# Nanobody variants against an antibiotic biosynthesis monooxygenase

The target is an antibiotic biosynthesis monooxygenase from Pseudomonadota. The site considered here spans helical surface and an adjoining strand.

Target sequence: MTHLIAIAATARAKANRSEELGAAFMALVAPSRAEPGSIVYELHRSTQDADLWMVYEVWASQEAFDAHLATAHLQAFLGRAPELVEGDIDIQPFVPLTRAP

Starting nanobody (VHH): EVQLAESGGGLVEPGGSLRLSCAASGRFRFIYSMGWGRQAPGKQRELVATISYDGRTKYVDSVKGRFTISRDNAKNTVYLQMNSLKPEDTAVYYCNALATLEDGSMRFSWGQGTQVTVSS

Folding the sequences together gives this model.
Amino acid sequence: MTHLIAIAATARAKANRSEELGAAFMALVAPSRAEPGSIVYELHRSTQDADLWMVYEVWASQEAFDAHLATAHLQAFLGRAPELVEGDIDIQPFVPLTRAP
Amino acid sequence: EVQLAESGGGLVEPGGSLRLSCAASGRFRFIYSMGWGRQAPGKQRELVATISYDGRTKYVDSVKGRFTISRDNAKNTVYLQMNSLKPEDTAVYYCNALATLEDGSMRFSWGQGTQVTVSS
């Protein structure tokens, strides 16, 4: 049985790089939404900390999420992360409990 | 936390070979995937190769057929065998890892890098 997987991916921008990080995240949205098994892919910016960004994602399966991690568009973003992101990217997996099919 | 330690860089003539290693240590449950990126002066870092815990690999086109990524899951170590090296392969090579931490969360991290120089 295939289970939906939700992801909250969070990154904090380096000093004076928040707009650039946001643009790099924005460039992921359309290609990620076009991937097989992408259900939700939404970029967010914190209302309390302008350097804090979050992508909420829902994938049809673990296999779909694993494939997302290997795509050229995500790999290109991850290559830029050391210049844009303070520290590591935090990736929290969840089981969606209330999402209708 | 995940610490990544690269080694194996150096100076090599065109056509030569190098083998990079990167060991992961620290507080984590396991390493889901490991990989290598590289950054030449004045350029953005690019992903070179990735290997999942079950051995599936991906490569950027410019290194296919020349580079081989492998991992030893027991040692939490990833390797990059680089053959037929070209001057355009000159870069700092950075290890990366996607780890599951003890609390179940995941973290994507980069190492400090090792210099590879290919000069005639």

The site comprises helical target residues between Q62 and E83, loop residue D88, and strand residues I89 to P93. Numbering is sequential along each chain and follows no antibody scheme. All structures and binding effects described here are computed predictions, not measurements.

Each variant makes changes to the template, the best nanobody so far. The first template is the starting sequence, which has no reliably modeled position on the target.

## Y32→W, R107→M, F108→W, S109→D

After these changes, the predicted affinity is lower. They enlarge aromatic side chains in CDR1 and CDR3 and make CDR3 more negative. Neither variant nor template docks reliably, so contacts offer no explanation.

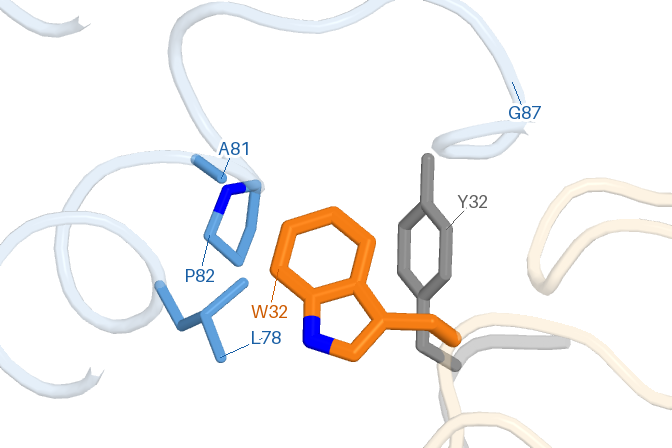
Y32→W near target L78, A81, P82 and G87, with the old binder overlaid on the new pose (old side chain gray, new orange, target blue). In every panel, a dashed line is a polar contact in that particular model; only those that persist from model to model count as bonds in the text.

## Y32→L, T50→D, G104→L, S109→Y

Assuming the binder acquires these changes, the complex is expected to be less stable. CDR1 loses an aromatic ring, CDR2 gains a charge and CDR3 gains bulk, but the binding geometry remains undefined.

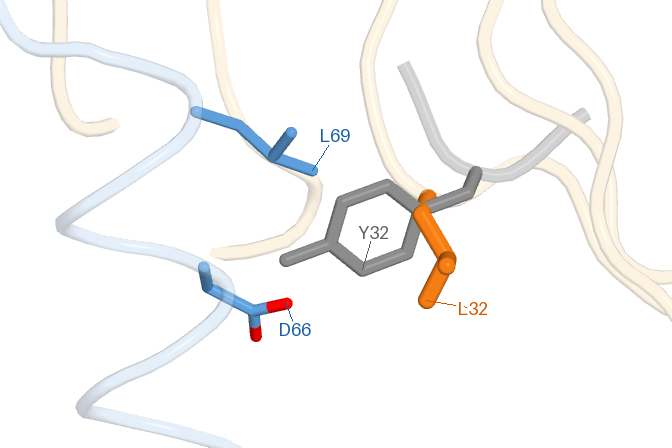
Y32→L with target D66 and L69.

## Y32→W, S109→Y

The modeled complex suggests that this pair loosens binding. Larger aromatic side chains in CDR1 and CDR3 yield no dependable pose from which to infer a cause.

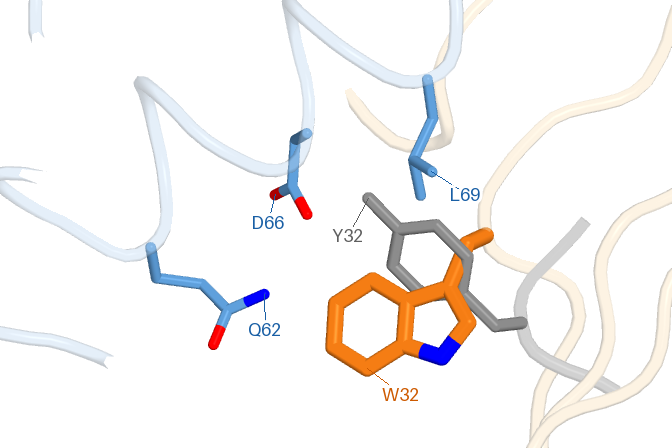
Y32→W with target Q62, D66 and L69.

## S105→D, S109→R

Applied to the template, these changes are predicted to disfavor binding. Two CDR3 serines take on opposite charges, and the placement is still too uncertain to interpret.

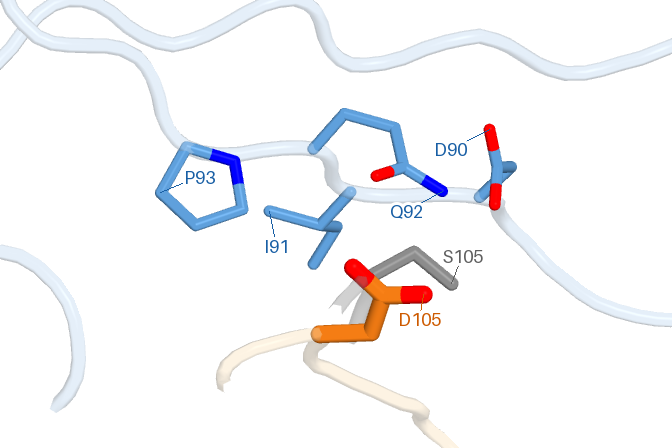
S105→D with target D90, I91, Q92 and P93.

## T50→V, Y53→R, S105→H, R107→K

In silico, these changes should raise affinity, and the variant becomes the template. A well-defined pose emerges. In CDR2, V50 rests against target A70, while R53 has no persistent partner. In CDR3, H105 packs against and hydrogen-bonds to target D90 and Q92, and K107 lies against target D88.

Nearby, binder M106 and F108 form backbone hydrogen bonds with target I91 and I89, respectively, pairing CDR3 with the strand. Histidine's polar ring plausibly suits the strand's polar side chains, but no single change can be credited.

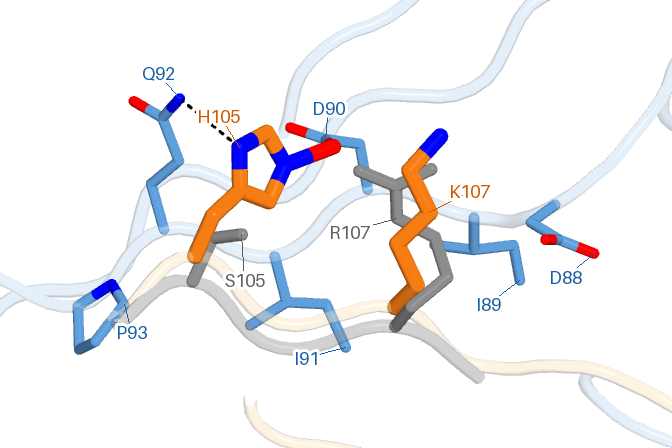
S105→H and R107→K along target D88 to P93.

## F108→L

After F108→L, the predicted affinity is much lower. In the template, this CDR3 phenylalanine packs against target L78 while its backbone bonds to target I89. With leucine, the pose is no longer reliable. Leucine can make the same backbone bond, which suggests that the broad ring helps seat the loop.

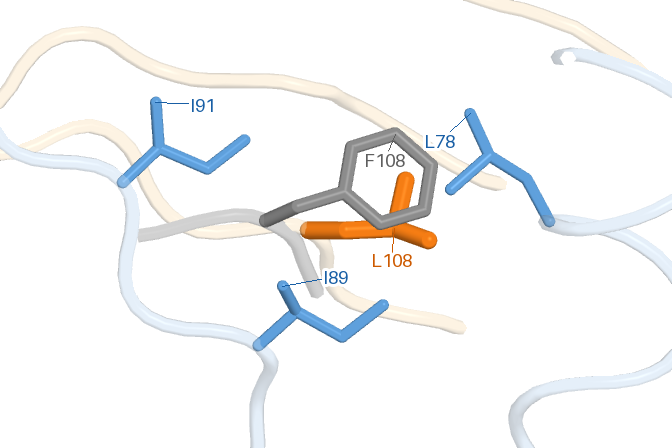
F108→L with target L78, I89 and I91.

## Y32→W, V50→W, R53→F, F108→L

Assuming the binder acquires this set, the modeled complex will be far less stable. No dependable pose remains. The set replaces Y32, which hydrogen-bonds to target Q62 and D66 and touches L69, and puts large rings into CDR2. F108→L is already very damaging alone, so the other effects cannot be separated.

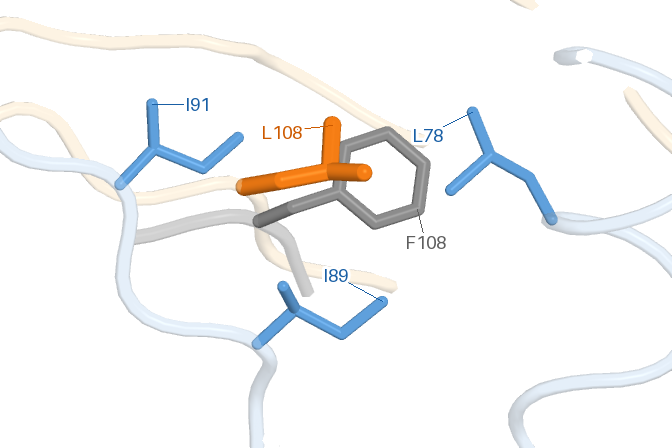
F108→L with target L78, I89 and I91.

## H105→L, M106→A, F108→V, S109→K

The modeled complex suggests that these changes greatly loosen binding. They remove the polar ring of H105, the M106 side chain that covers target I91 and P93, the F108 ring, and the S109 hydroxyl that bonds to target D88. The pose becomes uncertain, probably because so much of the strand-facing surface is altered.

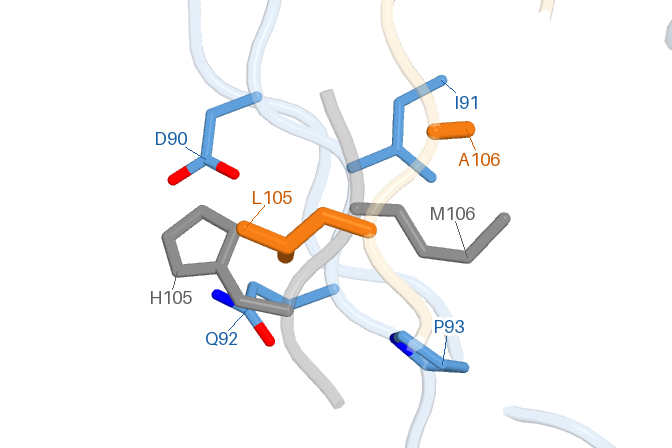
M106→A and H105→L with target D90, I91, Q92 and P93.

## S33→Y

Applied to the template, S33→Y is predicted to be roughly binding-neutral. The CDR1 serine has no lasting contact, whereas tyrosine reaches target L69. The added packing brings no clear benefit, and the template is unchanged.

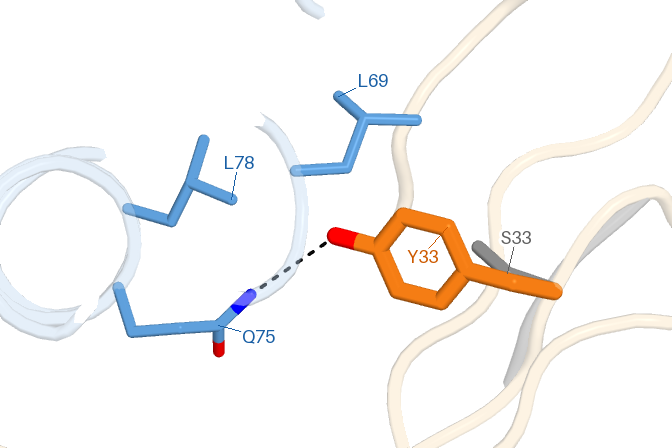
S33→Y with target L69, Q75 and L78.

## L98→I

In silico, L98→I should raise affinity, and it is carried forward. Leucine at this CDR3 position contacts target I91; isoleucine contacts L69 as well, linking strand and helix. Binder F108 also gains packing against target I89. Branching closer to the backbone appears to fit this hydrophobic patch better.

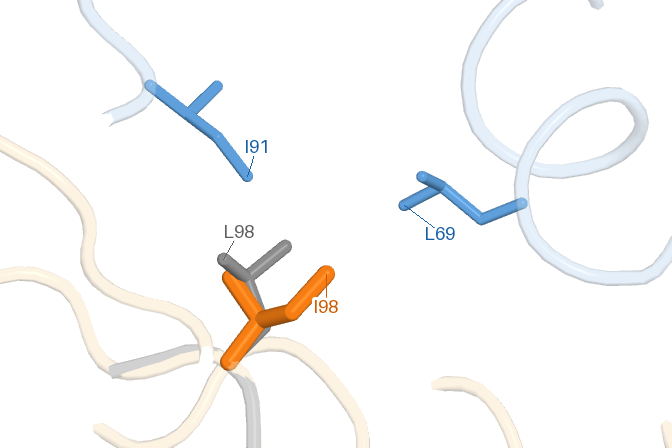
L98→I with target L69 and I91.

## I98→G, M106→V

After these changes, the predicted affinity is much lower. Glycine removes the side chain spanning target L69 and I91, and valine lacks the reach of the methionine covering I91 and P93. Lost hydrophobic packing may explain why the binder no longer docks reliably.

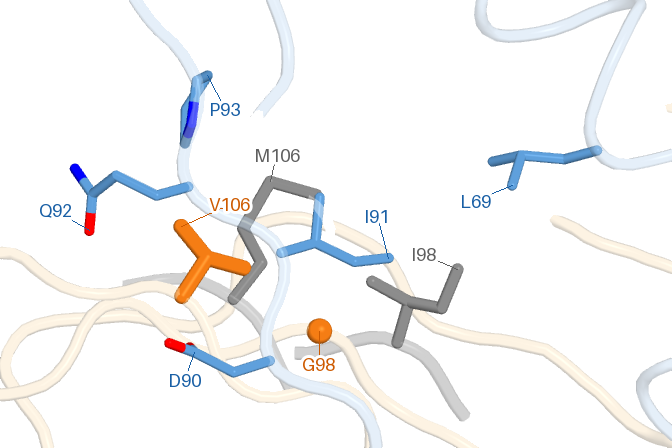
M106→V and I98→G with target L69 and D90 to P93.

## Y32→K, K58→I, T100→V, H105→S

Assuming the binder acquires these changes, the complex is expected to be less stable. K32 forms a salt bridge with target D66, replacing tyrosine's hydrogen bonds and its packing on F65 and L69. I58 only grazes target A70, where lysine packed, and S105 loses histidine's bonds to the strand. Position 100 stays without a steady partner.

The pose shifts, and framework W110 trades its hydrogen bond to the target L78 backbone for packing on A81 and I89. These new contacts apparently do not offset the losses.

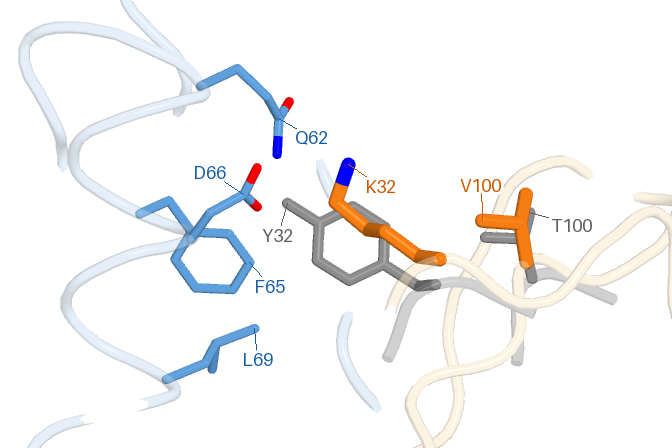
Y32→K and T100→V with target Q62, F65, D66 and L69.

## Y32→D

The modeled complex suggests that Y32→D loosens binding. Aspartate keeps none of tyrosine's contacts with target Q62, F65, D66 and L69, although framework L47 gains contact with target L78. The short, charged side chain probably cannot replace a ring that both packs and presents a hydroxyl.

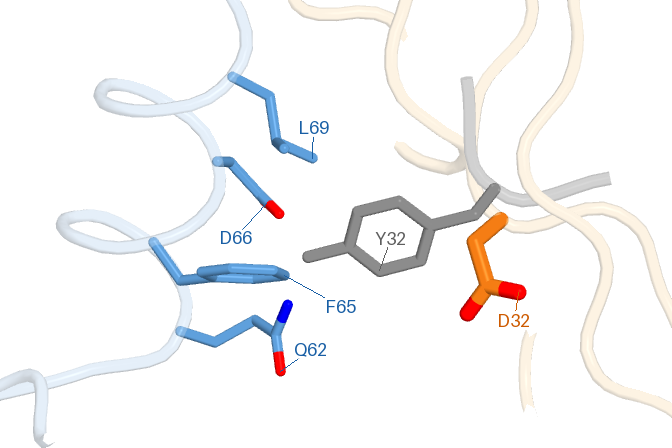
Y32→D with target Q62, F65, D66 and L69.

## Y32→L, D54→E, R56→Y, K107→R

Applied to the template, these changes are predicted to strongly disfavor binding. L32 merely brushes target Q62. In CDR2, E54 keeps a negative charge near target D66, and Y56, like the arginine it replaces, makes only marginal contact. R107 retains the salt bridge to target D90 but no longer packs against it. The lost tyrosine contacts are a plausible contributor.

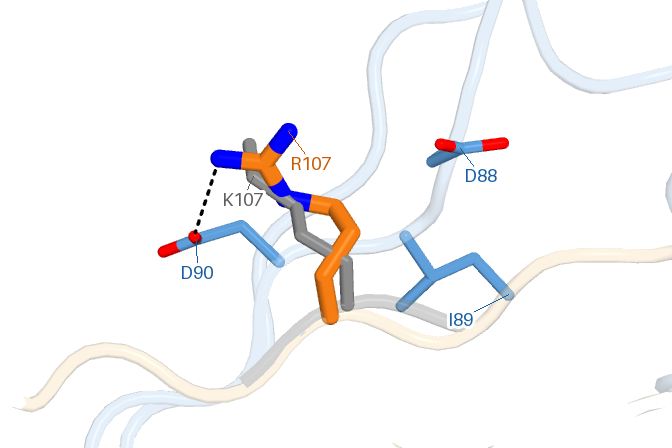
K107→R with target D88, I89 and D90.

## V50→T, R56→N, I98→L, F108→Y

In silico, these changes should lower affinity substantially. T50 loses the packing on target A70, N56 has no steady partner, L98 loses target I91, and Y108 keeps its backbone bond but loses packing on target I89. Binder W110 also loses its hydrogen bond. Added hydroxyls may suit these nonpolar contacts poorly, though the set also undoes the favorable L98→I.

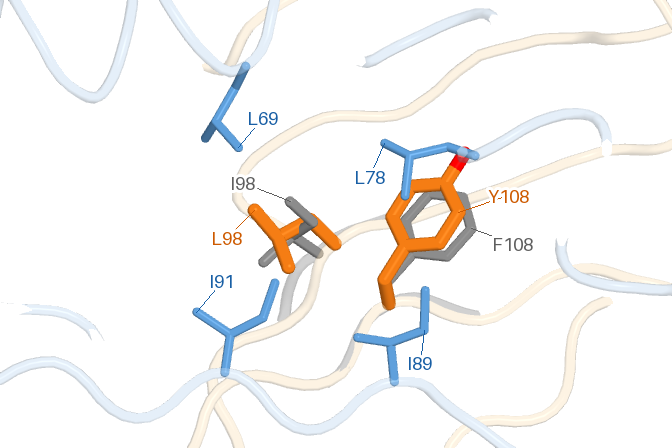
F108→Y and I98→L with target L69, L78, I89 and I91.

## R56→H

After R56→H, the predicted affinity is about the same. This CDR2 arginine only skims target E63 and D66, so little seems to be lost when histidine makes no lasting contact. The template keeps R56.

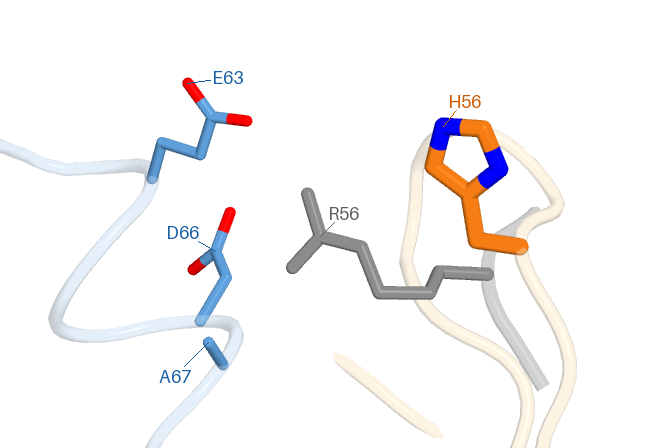
R56→H with target E63, D66 and A67.

## S33→Y, E102→Y

Assuming the binder acquires this pair, the complex is expected to be more stable, and the variant becomes the template. Y33 again packs against target L69, while CDR3 position 102 has no steady contact before or after. In this model, binder R56 forms a salt bridge with target D66.

S33→Y alone was about neutral before I98 was present. The gain could therefore reflect that new context, the removal of a negative charge near an acidic site, or both; the contacts do not settle it.

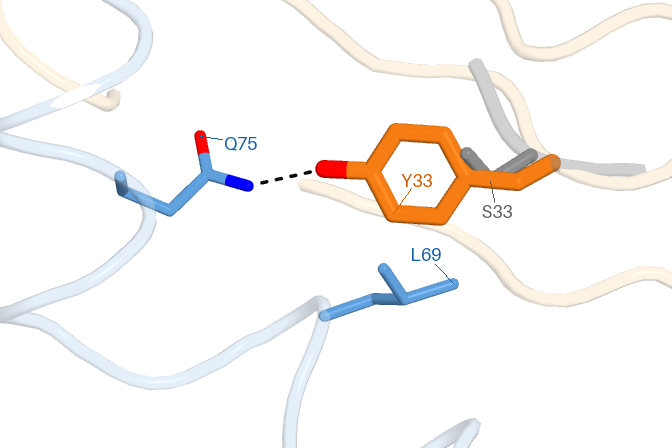
S33→Y with target L69 and Q75.

## Y32→R

The modeled complex suggests that Y32→R greatly loosens binding. Arginine replaces tyrosine's hydrogen bonds to target Q62 and D66 with a salt bridge to D66. Meanwhile, binder R56 loses its own bridge to D66, and I98 loses contact with target I91. The arginines may compete for the same carboxylate. Since aspartate also fares poorly, tyrosine's shape and hydroxyl seem to matter more than either charge.

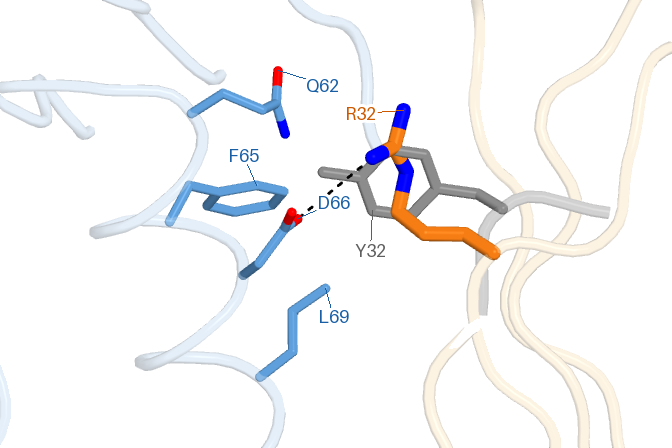
Y32→R with target Q62, F65, D66 and L69.

## R56→K, K58→R, H105→A, S109→N

Applied to the template, these changes are predicted to strongly disfavor binding. K56 loses the salt bridge to target D66, while R58 preserves packing on A70. A105 and N109 barely reach the target, giving up the hydrogen bonds to D90, Q92 and D88. Polar contacts thus weaken at both helix and strand, which probably accounts for the decline.

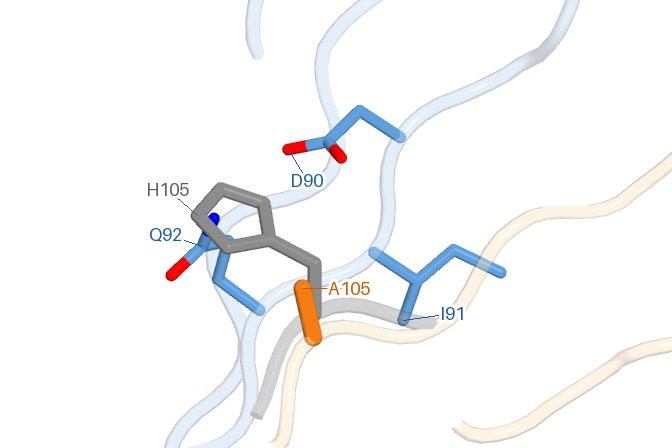
H105→A with target D90, I91 and Q92.

## The final design and what the target favors

The best design overall carries S33→Y, T50→V, Y53→R, L98→I, E102→Y, S105→H and R107→K. It is predicted to bind far better than the starting nanobody, through a confidently modeled interface.

Final sequence: EVQLAESGGGLVEPGGSLRLSCAASGRFRFIYYMGWGRQAPGKQRELVAVISRDGRTKYVDSVKGRFTISRDNAKNTVYLQMNSLKPEDTAVYYCNAIATLYDGHMKFSWGQGTQVTVSS

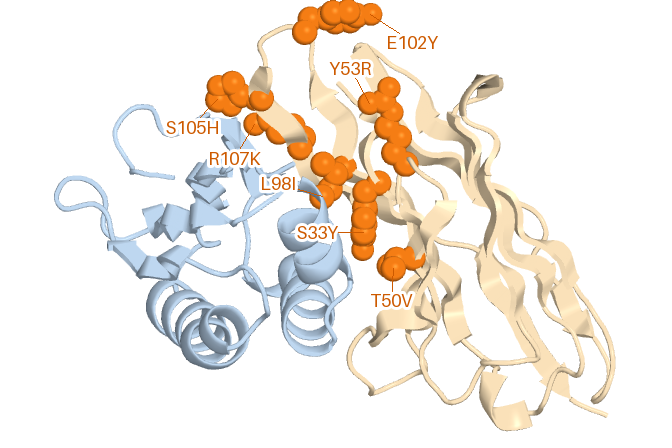
The whole final complex, with the target pale blue, the binder pale orange and side chains that differ from the start shown as orange spheres.

The predictions favor a CDR3 that pairs with the target strand through the backbones of binder M106 and F108. Hydrophobic side chains support this pairing: methionine at 106 over target I91 and P93, phenylalanine at 108 against L78 and I89, and isoleucine at 98 between L69 and I91. Binder H105, K107 and S109 supply hydrogen bonds or positive charge to target D88, D90 and Q92, although none is tested alone.

On the helical side, the models favor tyrosine at binder position 32, bonding to target Q62 and D66. Binder Y33 covers target L69, V50 and K58 flank A70, and R56 pairs with D66. Framework Q44, R45, L47 and W110 extend the interface over the target's Q75 to P82 stretch.

The clearest changes to avoid are a charged residue at 32 and leucine at 98 or 108. Sets that shorten H105 or M106 also fare poorly. An added salt bridge or packing contact does not by itself improve predicted binding, particularly when it displaces existing contacts.